An extended helical surface poses a problem of chemical matching. Its leucines, valines and aromatic rings lie interspersed with glutamates and lysines, so a binder must cover the nonpolar groups without stranding the charged ones away from water. The target here is the bacterial flagellar protein FlgN, and the binder is a helical minibinder of 71 residues. A structure prediction model supplies every structure and binding outcome that follows, and none has been measured.

The target sequence is MEYSDVTKLEARLIAGLKEEYSFYQSLFIIIDKQRDYIKYDKEQKIVDLYGEVERIVTRINESEATISQLKNENKNLFSLAATAPEVRRLVNSITTLISKTLKLVQENEEIAAAKYVSIKDQLLQLQQGRKVTDYLTVPQNSPIYVDKKN

The starting binder sequence is NDDEEGVNRDPEVKFWRGVLRHPKKLRRIAREKPLSTILEWYDPEDNAEEVAELRQQIAEDKAEEAADALE

Modelled complex:
Amino acid sequence: MEYSDVTKLEARLIAGLKEEYSFYQSLFIIIDKQRDYIKYDKEQKIVDLYGEVERIVTRINESEATISQLKNENKNLFSLAATAPEVRRLVNSITTLISKTLKLVQENEEIAAAKYVSIKDQLLQLQQGRKVTDYLTVPQNSPIYVDKKN
Amino acid sequence: NDDEEGVNRDPEVKFWRGVLRHPKKLRRIAREKPLSTILEWYDPEDNAEEVAELRQQIAEDKAEEAADALE
Repeated sequence: MEYSDVTKLEARLIAGLKEEYSFYQSLFIIIDKQRDYIKYDKEQKIVDLYGEVERIVTRINESEATISQLKNENKNLFSLAATAPEVRRLVNSITTLISKTLKLVQENEEIAAAKYVSIKDQLLQLQQGRKVTDYLTVPQNSPIYVDKKN
Repeated sequence: NDDEEGVNRDPEVKFWRGVLRHPKKLRRIAREKPLSTILEWYDPEDNAEEVAELRQQIAEDKAEEAADALE
């Protein structure tokens, strides 16, 4: 009977961890896309990703609450179920995925900071010159589309 | 400071400043929620290195929050 209760809790914990792992995989993929969008100035696509991130984070918070509820139902059974090899593998996989995602977040921050500084420096130079000629110069090599992003 | 204020109002400067805030928010969210769950119920004896790294990251997040509050 107690063994059956541990096995049931173990199965619920594994299912919850598998679901949470899939949300962290989605988050990693989204942050990896964001790196490319930041690198290549895809501004609208950067904005579009914010909604996807918020949805994934909401799912992660819900999964965490479910796992926390399993622990609060019976702490001793939870401790036994958490020793299962599959539970350990999932927790280690989630932890590794979080570390990889945080490294990408750091990289994205560095790329965005370089763009921020570069744009500020360019604008300060133009403001010191008090000329608009560089803004109004239109490249002649693109007759189909003449507008540039400012 | 008039030159700097005008530059800070530029739409491209505002956009990339907003992009910089998103990584800080993501780091806080990604570290805080999973770390608190792992630390509350996971036995650290088997993954001492991972637990120690996560605890350090919590301390860094708290330091960043304190620095942000001073702004």

In the starting design, most of the interface belongs to the binder's second helix, which runs from Trp16, set against the target's Ile38, Tyr116 and Ile119, to Trp41, set against the target's Leu17, Ile67, Phe78 and Val91. This design is the initial running best, and each candidate makes one substitution in the running best of the moment.

The first candidate, Leu54→Met, leaves predicted binding essentially unchanged. Leu54, in the binder's third helix, rests on the target's Thr95, whereas the more flexible methionine finds no lasting partner. Elsewhere, the binder's Ile38 reaches the target's Val91, and the backbone of its Glu40 loses a hydrogen bond to the target's Lys71. The leucine contact appears dispensable, but nothing favors replacing it, and the starting design stands.

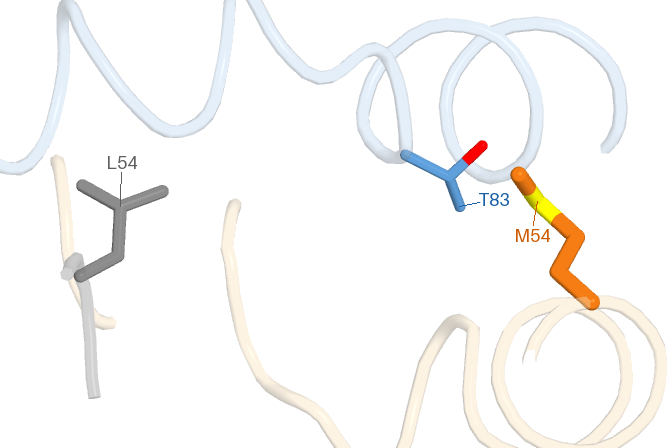
Leu54→Met near the target's Thr83, with the old binder superposed on the new pose, the old side chain in gray, the new one in orange and target residues in blue. Each close-up shows one of several predicted models, with close polar atoms joined by dashes; the text goes by what most predictions agree on, which may be fewer bonds.

Glu40→Ile, late in the second helix, is predicted to strengthen binding greatly. The glutamate's hydrogen bond to the target's Lys71 is made through its backbone, so isoleucine keeps it while adding side-chain packing against the target's Phe78. Nearby, the backbone of binder Leu39 also bonds to Lys71, and binder Lys33 and Trp41 gain the target's Ile98 and Val87, respectively. A branched hydrocarbon plausibly suits the aromatic ring better than a carboxylate that needs solvation, and may help seat this whole end of the helix. The candidate becomes the running best.

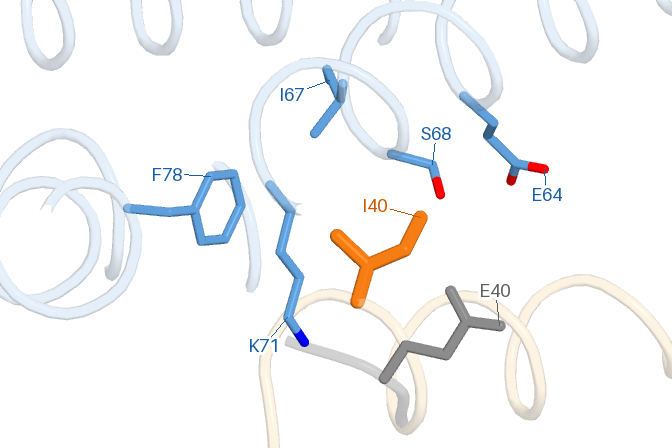
Glu40→Ile among the target's Glu64, Ile67, Ser68, Lys71 and Phe78.

With Phe15→Tyr, the design is about as likely to bind as before, by the model. Phe15, early in the second helix, lies against the target's Glu43 and Val47; tyrosine, with its added hydroxyl, retains only Glu43. Binder Trp16 and Val19 lose the target's Ile46, but binder Glu12 also moves away from the like charge of Glu43. These changes may offset each other, and phenylalanine is kept.

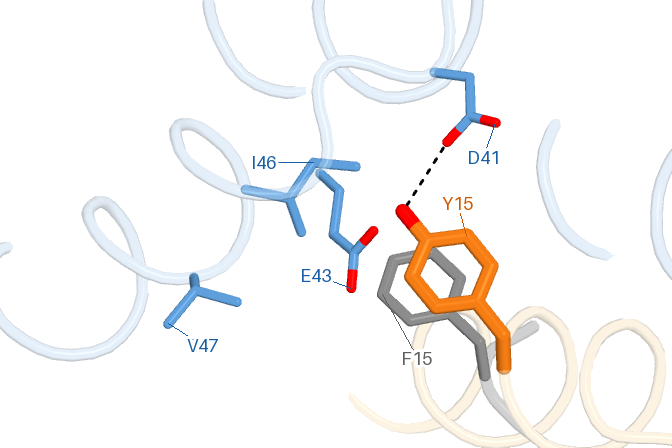
Phe15→Tyr beside the target's Asp41, Glu43, Ile46 and Val47.

Asp10→Ser has no appreciable effect on predicted binding. In the loop between the binder's first two helices, the aspartate leans on the target's Leu123, which the shorter serine only grazes. Binder Glu12 loses both its packing on the target's Ile119 and its unfavorable proximity to the target's Glu43. A charged group against a leucine probably contributes little to begin with, and the running best is unchanged.

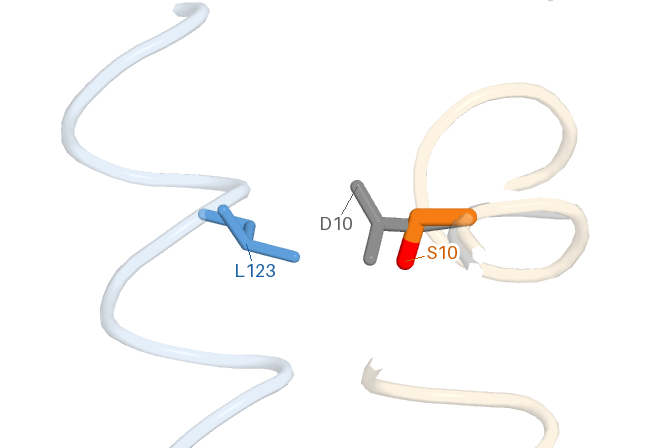
Asp10→Ser next to the target's Leu123.

Val13→Thr yields an equally good predicted binder. Valine, near the start of the second helix, touches the target's Tyr116 and Lys120. Threonine has the same branched shape with a hydroxyl in place of one methyl, and it keeps only Lys120. The position seems to tolerate some polarity, though the substitution is not carried forward.

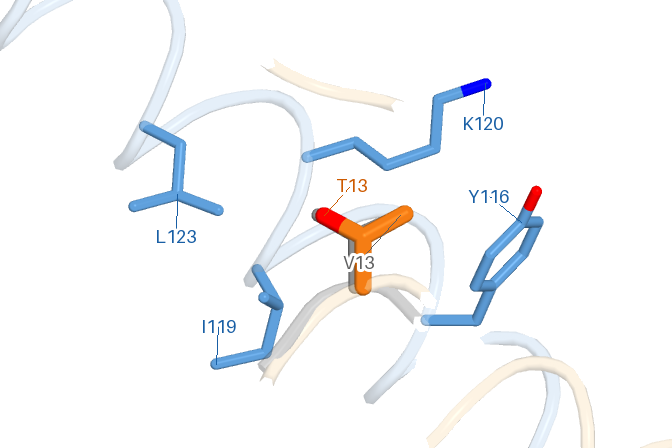
Val13→Thr with the target's Tyr116, Ile119, Lys120 and Leu123.

Arg31→Leu is predicted to weaken binding. The arginine, midway along the second helix, lies against the target's Leu102, and leucine extends that contact to the target's Tyr24 and Thr101. The pose shifts, however. Binder Trp16, Leu20 and Arg27 pick up new packing, while binder His22 loses its hydrogen bond to the target's Gln34 and binder Val19 leaves the target's Ile46. One reading is that the leucine finds its nonpolar partners at the expense of the fit along the rest of the helix. Arginine stays.

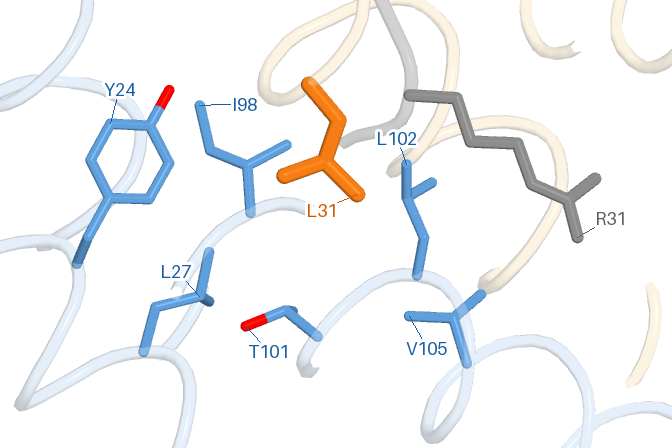
Arg31→Leu, with the old binder superposed on the new pose, near the target's Tyr24, Leu27, Ile98, Thr101, Leu102 and Val105.

One residue earlier, Ala30→Asn makes a far poorer predicted binder. Both side chains touch the target's Leu102, and the gains elsewhere, binder Asp3 on the target's Gln127 and binder Leu20 on its Tyr116, do not account for the decline. The likely cost is chemical: asparagine brings an amide into largely nonpolar surroundings, where it gives up water without gaining a hydrogen bond to the target. The substitution is discarded.

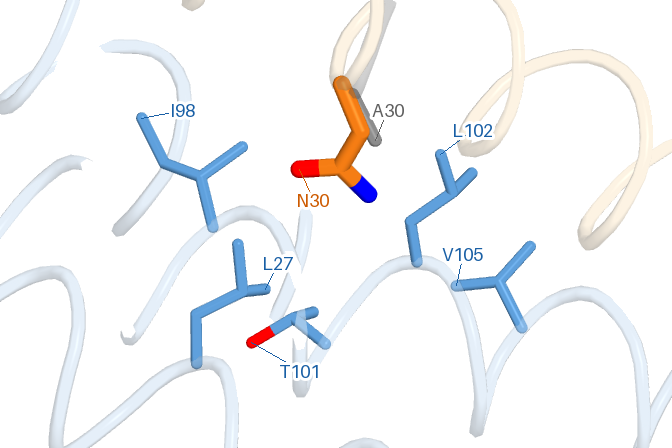
Ala30→Asn facing the target's Leu27, Ile98, Thr101, Leu102 and Val105.

Ala30→Leu makes the design more likely to bind, by the model. Where alanine reaches only the target's Leu102, leucine also meets Thr101 and Val105. Further along, binder Ser36 gains a hydrogen bond to the target's Glu64, and binder Ile40 replaces Lys33 in packing against that residue. The improvement comes despite the loss of the hydrogen bond from binder His22 to the target's Gln34 and the salt bridge from binder Lys25 to the target's Glu54. Since leucine and asparagine are similar in size, the contrast suggests that this space rewards bulk when it is nonpolar. The candidate, carrying Glu40→Ile/Ala30→Leu, becomes the running best.

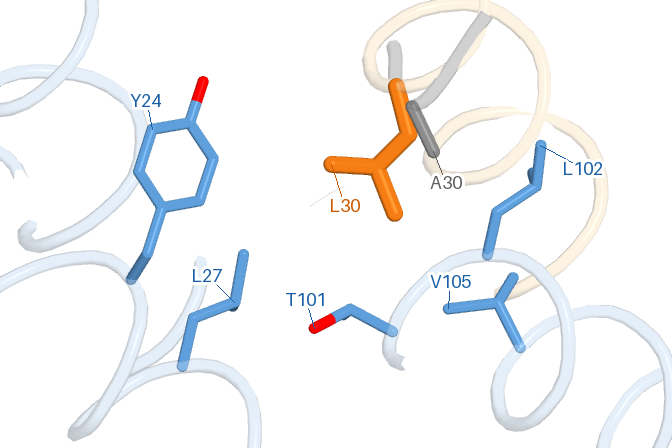
Ala30→Leu facing the target's Tyr24, Leu27, Thr101, Leu102 and Val105.

Predicted binding weakens sharply with Arg31→Tyr. The tyrosine makes no persistent contact with the target, giving up arginine's hold on Leu102. Binder Lys33 leaves the target's Ile98, and binder Trp41 loses the target's Leu13 and Ala82. Gains earlier in the helix, including a salt bridge from binder Lys24 to the target's Glu109, evidently do not compensate. The large, rigid ring may be unable to lie where the flexible arginine does, and the running best is retained.

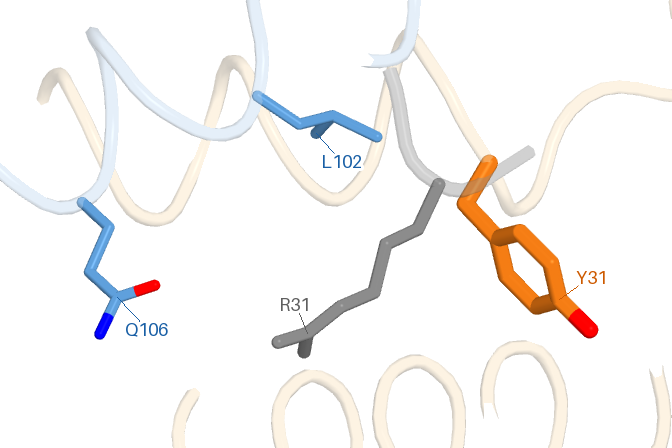
Arg31→Tyr near the target's Leu102 and Gln106.

Lys14→Arg neither strengthens nor weakens predicted binding. Although the position belongs to the second helix, neither side chain engages the target consistently. Exchanging one positive residue for another away from the interface gives the target little to distinguish, and lysine remains.

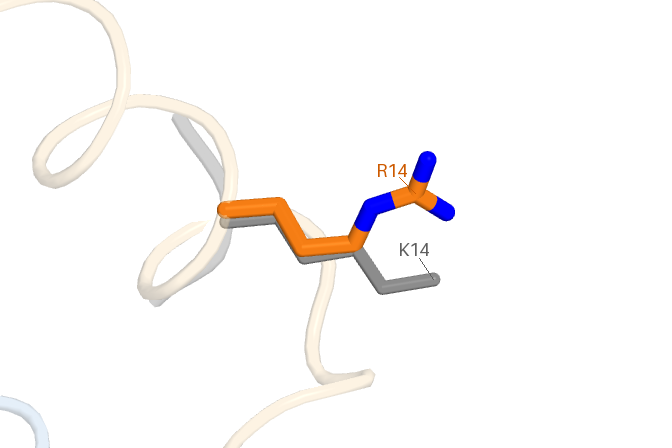
Lys14→Arg, with no target residue close enough to be drawn.

With Arg31→Asp, the design is much less likely to bind, by the model. Aspartate scarcely reaches the target's Leu102, and binder Ile29, Lys33 and Trp41 lose the target's Val57, Ile98 and Val87, respectively. New contacts from binder Leu30 to the target's Leu27 and from Lys33 to the target's Glu64 do not make up the difference. A short carboxylate lacks arginine's hydrocarbon stem and holds its charge close to the helix, which probably makes it a poor neighbor for a leucine. It is not adopted.

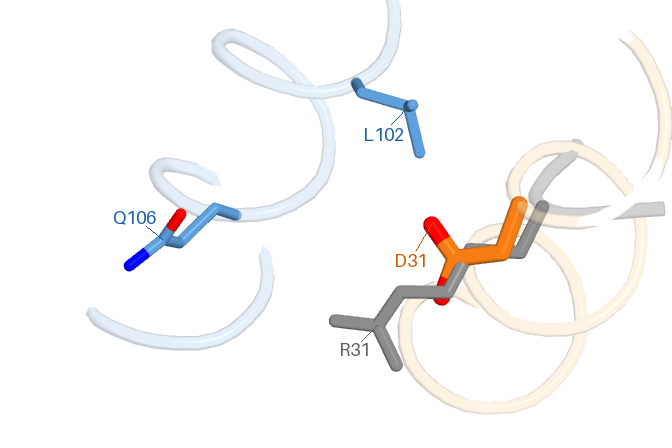
Arg31→Asp near the target's Leu102 and Gln106.

Arg31→His is about as good a predicted binder as the running best. Histidine preserves the contact with the target's Leu102, with no other change at the interface. Because histidine is mostly uncharged at neutral pH, a full positive charge seems unnecessary. What it shares with arginine, and leucine, tyrosine and aspartate do not, is a polar side chain that rests on Leu102 without disturbing the surrounding fit. Arginine is kept.

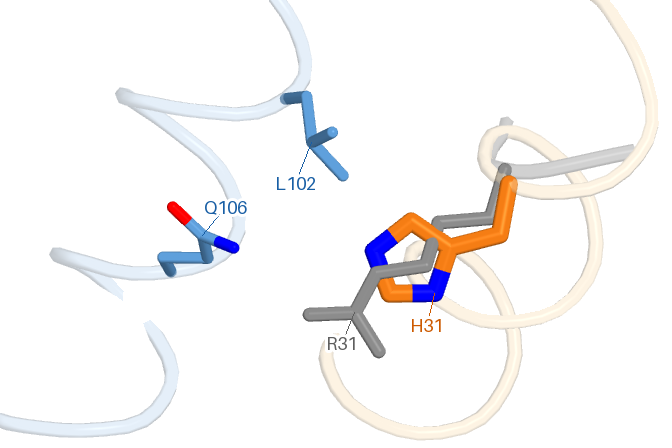
Arg31→His near the target's Leu102 and Gln106.

The model predicts little change in binding for Leu20→Phe. In the second helix, Leu20 covers the target's Glu109, Ala112 and Ala113; phenylalanine keeps both alanines and trades Glu109 for Tyr116. Binder Val19 gains Ala112, while binder Arg31 slips off the target's Leu102. The larger ring appears to redistribute the packing without improving it, so leucine stays.

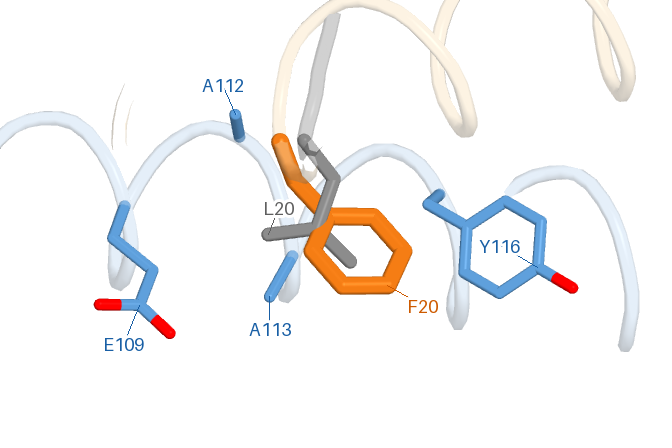
Leu20→Phe against the target's Glu109, Ala112, Ala113 and Tyr116.

Asp3→Glu, in the first helix, leaves the predicted strength of binding where it was. Both acids form a salt bridge with the target's Lys131. The longer glutamate packs against that lysine instead of the target's Gln127, and binder Arg31 again loses the target's Leu102. With the charge pair preserved, an extra methylene seems to matter little, and aspartate is retained.

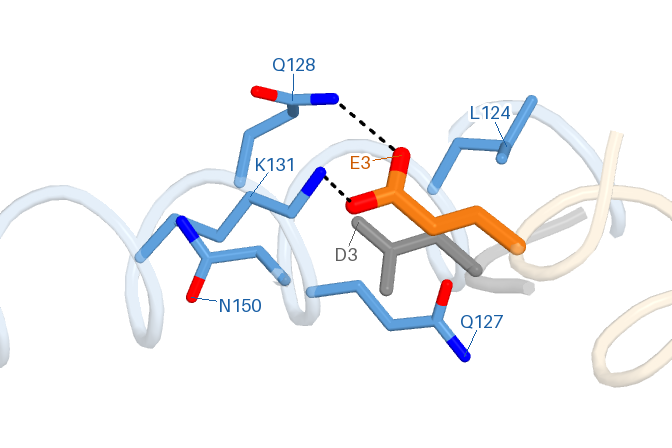
Asp3→Glu near the target's Leu124, Gln127, Gln128 and Lys131.

By the model, Val13→Gln is no more and no less likely to bind. Glutamine keeps valine's contacts with the target's Tyr116 and Lys120 and adds a hydrogen bond to the backbone of Lys120, but binder Asn8 loses its own hydrogen bond to that lysine. One polar interaction thus appears to replace another. As with threonine, the position accepts a polar residue without benefit, and valine remains.

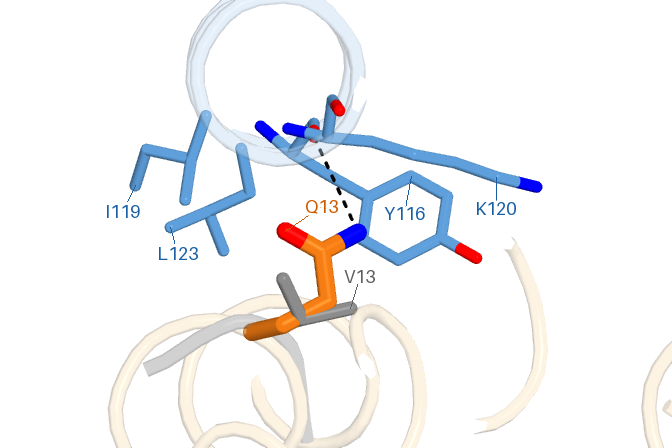
Val13→Gln with the target's Tyr116, Ile119, Lys120 and Leu123.

Pro34→Ala is predicted to strengthen binding. Proline sits against the target's Ile98, which alanine only brushes, and binder Lys33 loses Ile98 as well, so the contacts do not explain the gain. The cause may lie within the binder: position 34 is inside the long second helix, where proline cannot donate a backbone hydrogen bond and tends to introduce a bend, whereas alanine favors regular helical geometry. The candidate becomes the running best.

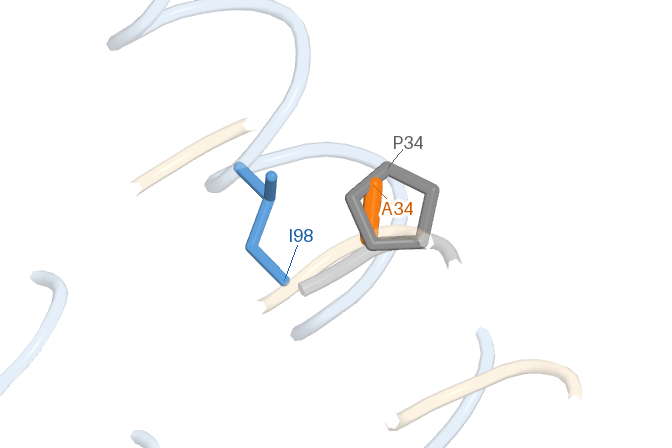
Pro34→Ala beside the target's Ile98.

The best design overall therefore carries Glu40→Ile/Ala30→Leu/Pro34→Ala. It is a far better predicted binder than the starting design, and the model is confident of its interface.

Its sequence is NDDEEGVNRDPEVKFWRGVLRHPKKLRRILREKALSTILIWYDPEDNAEEVAELRQQIAEDKAEEAADALE

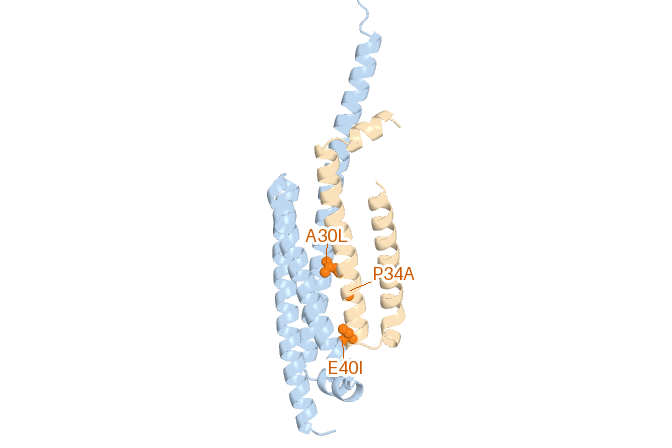
The final complex, with the target in pale blue, the binder in pale orange and the side chains that differ from the start as orange spheres.

For this target, the predictions favor a long helix with nonpolar side chains spaced along its binding face. Toward one end, binder Trp16 lies among the target's Ile38, Ile46, Tyr116 and Ile119, and toward the other, binder Trp41 lies among the target's Leu13, Leu17, Ile67, Phe78, Val87 and Val91. Both have extensive modelled contacts, although neither is tested by substitution. The clearest predicted preferences are for a branched hydrophobe at binder position 40, against the target's Phe78 and with its backbone bonded to Lys71, and for leucine at position 30, against the target's Thr101, Leu102 and Val105. Position 34 does better with helix-favoring alanine than with proline, and position 31 suits arginine or histidine resting on the target's Leu102.

Salt bridges, such as those from binder Asp3, Arg27 and Lys33 to the target's Lys131, Glu109 and Glu64, accompany this packing, and binder positions 3, 10, 13, 14, 15, 20 and 54 tolerate the substitutions tried with little predicted effect. The predictions disfavor a polar amide at position 30, glutamate at position 40, and leucine, tyrosine or aspartate at position 31. They also caution against adding hydrophobic contact for its own sake, since leucine is favored at position 30 but, one residue along, shifts the pose and weakens predicted binding.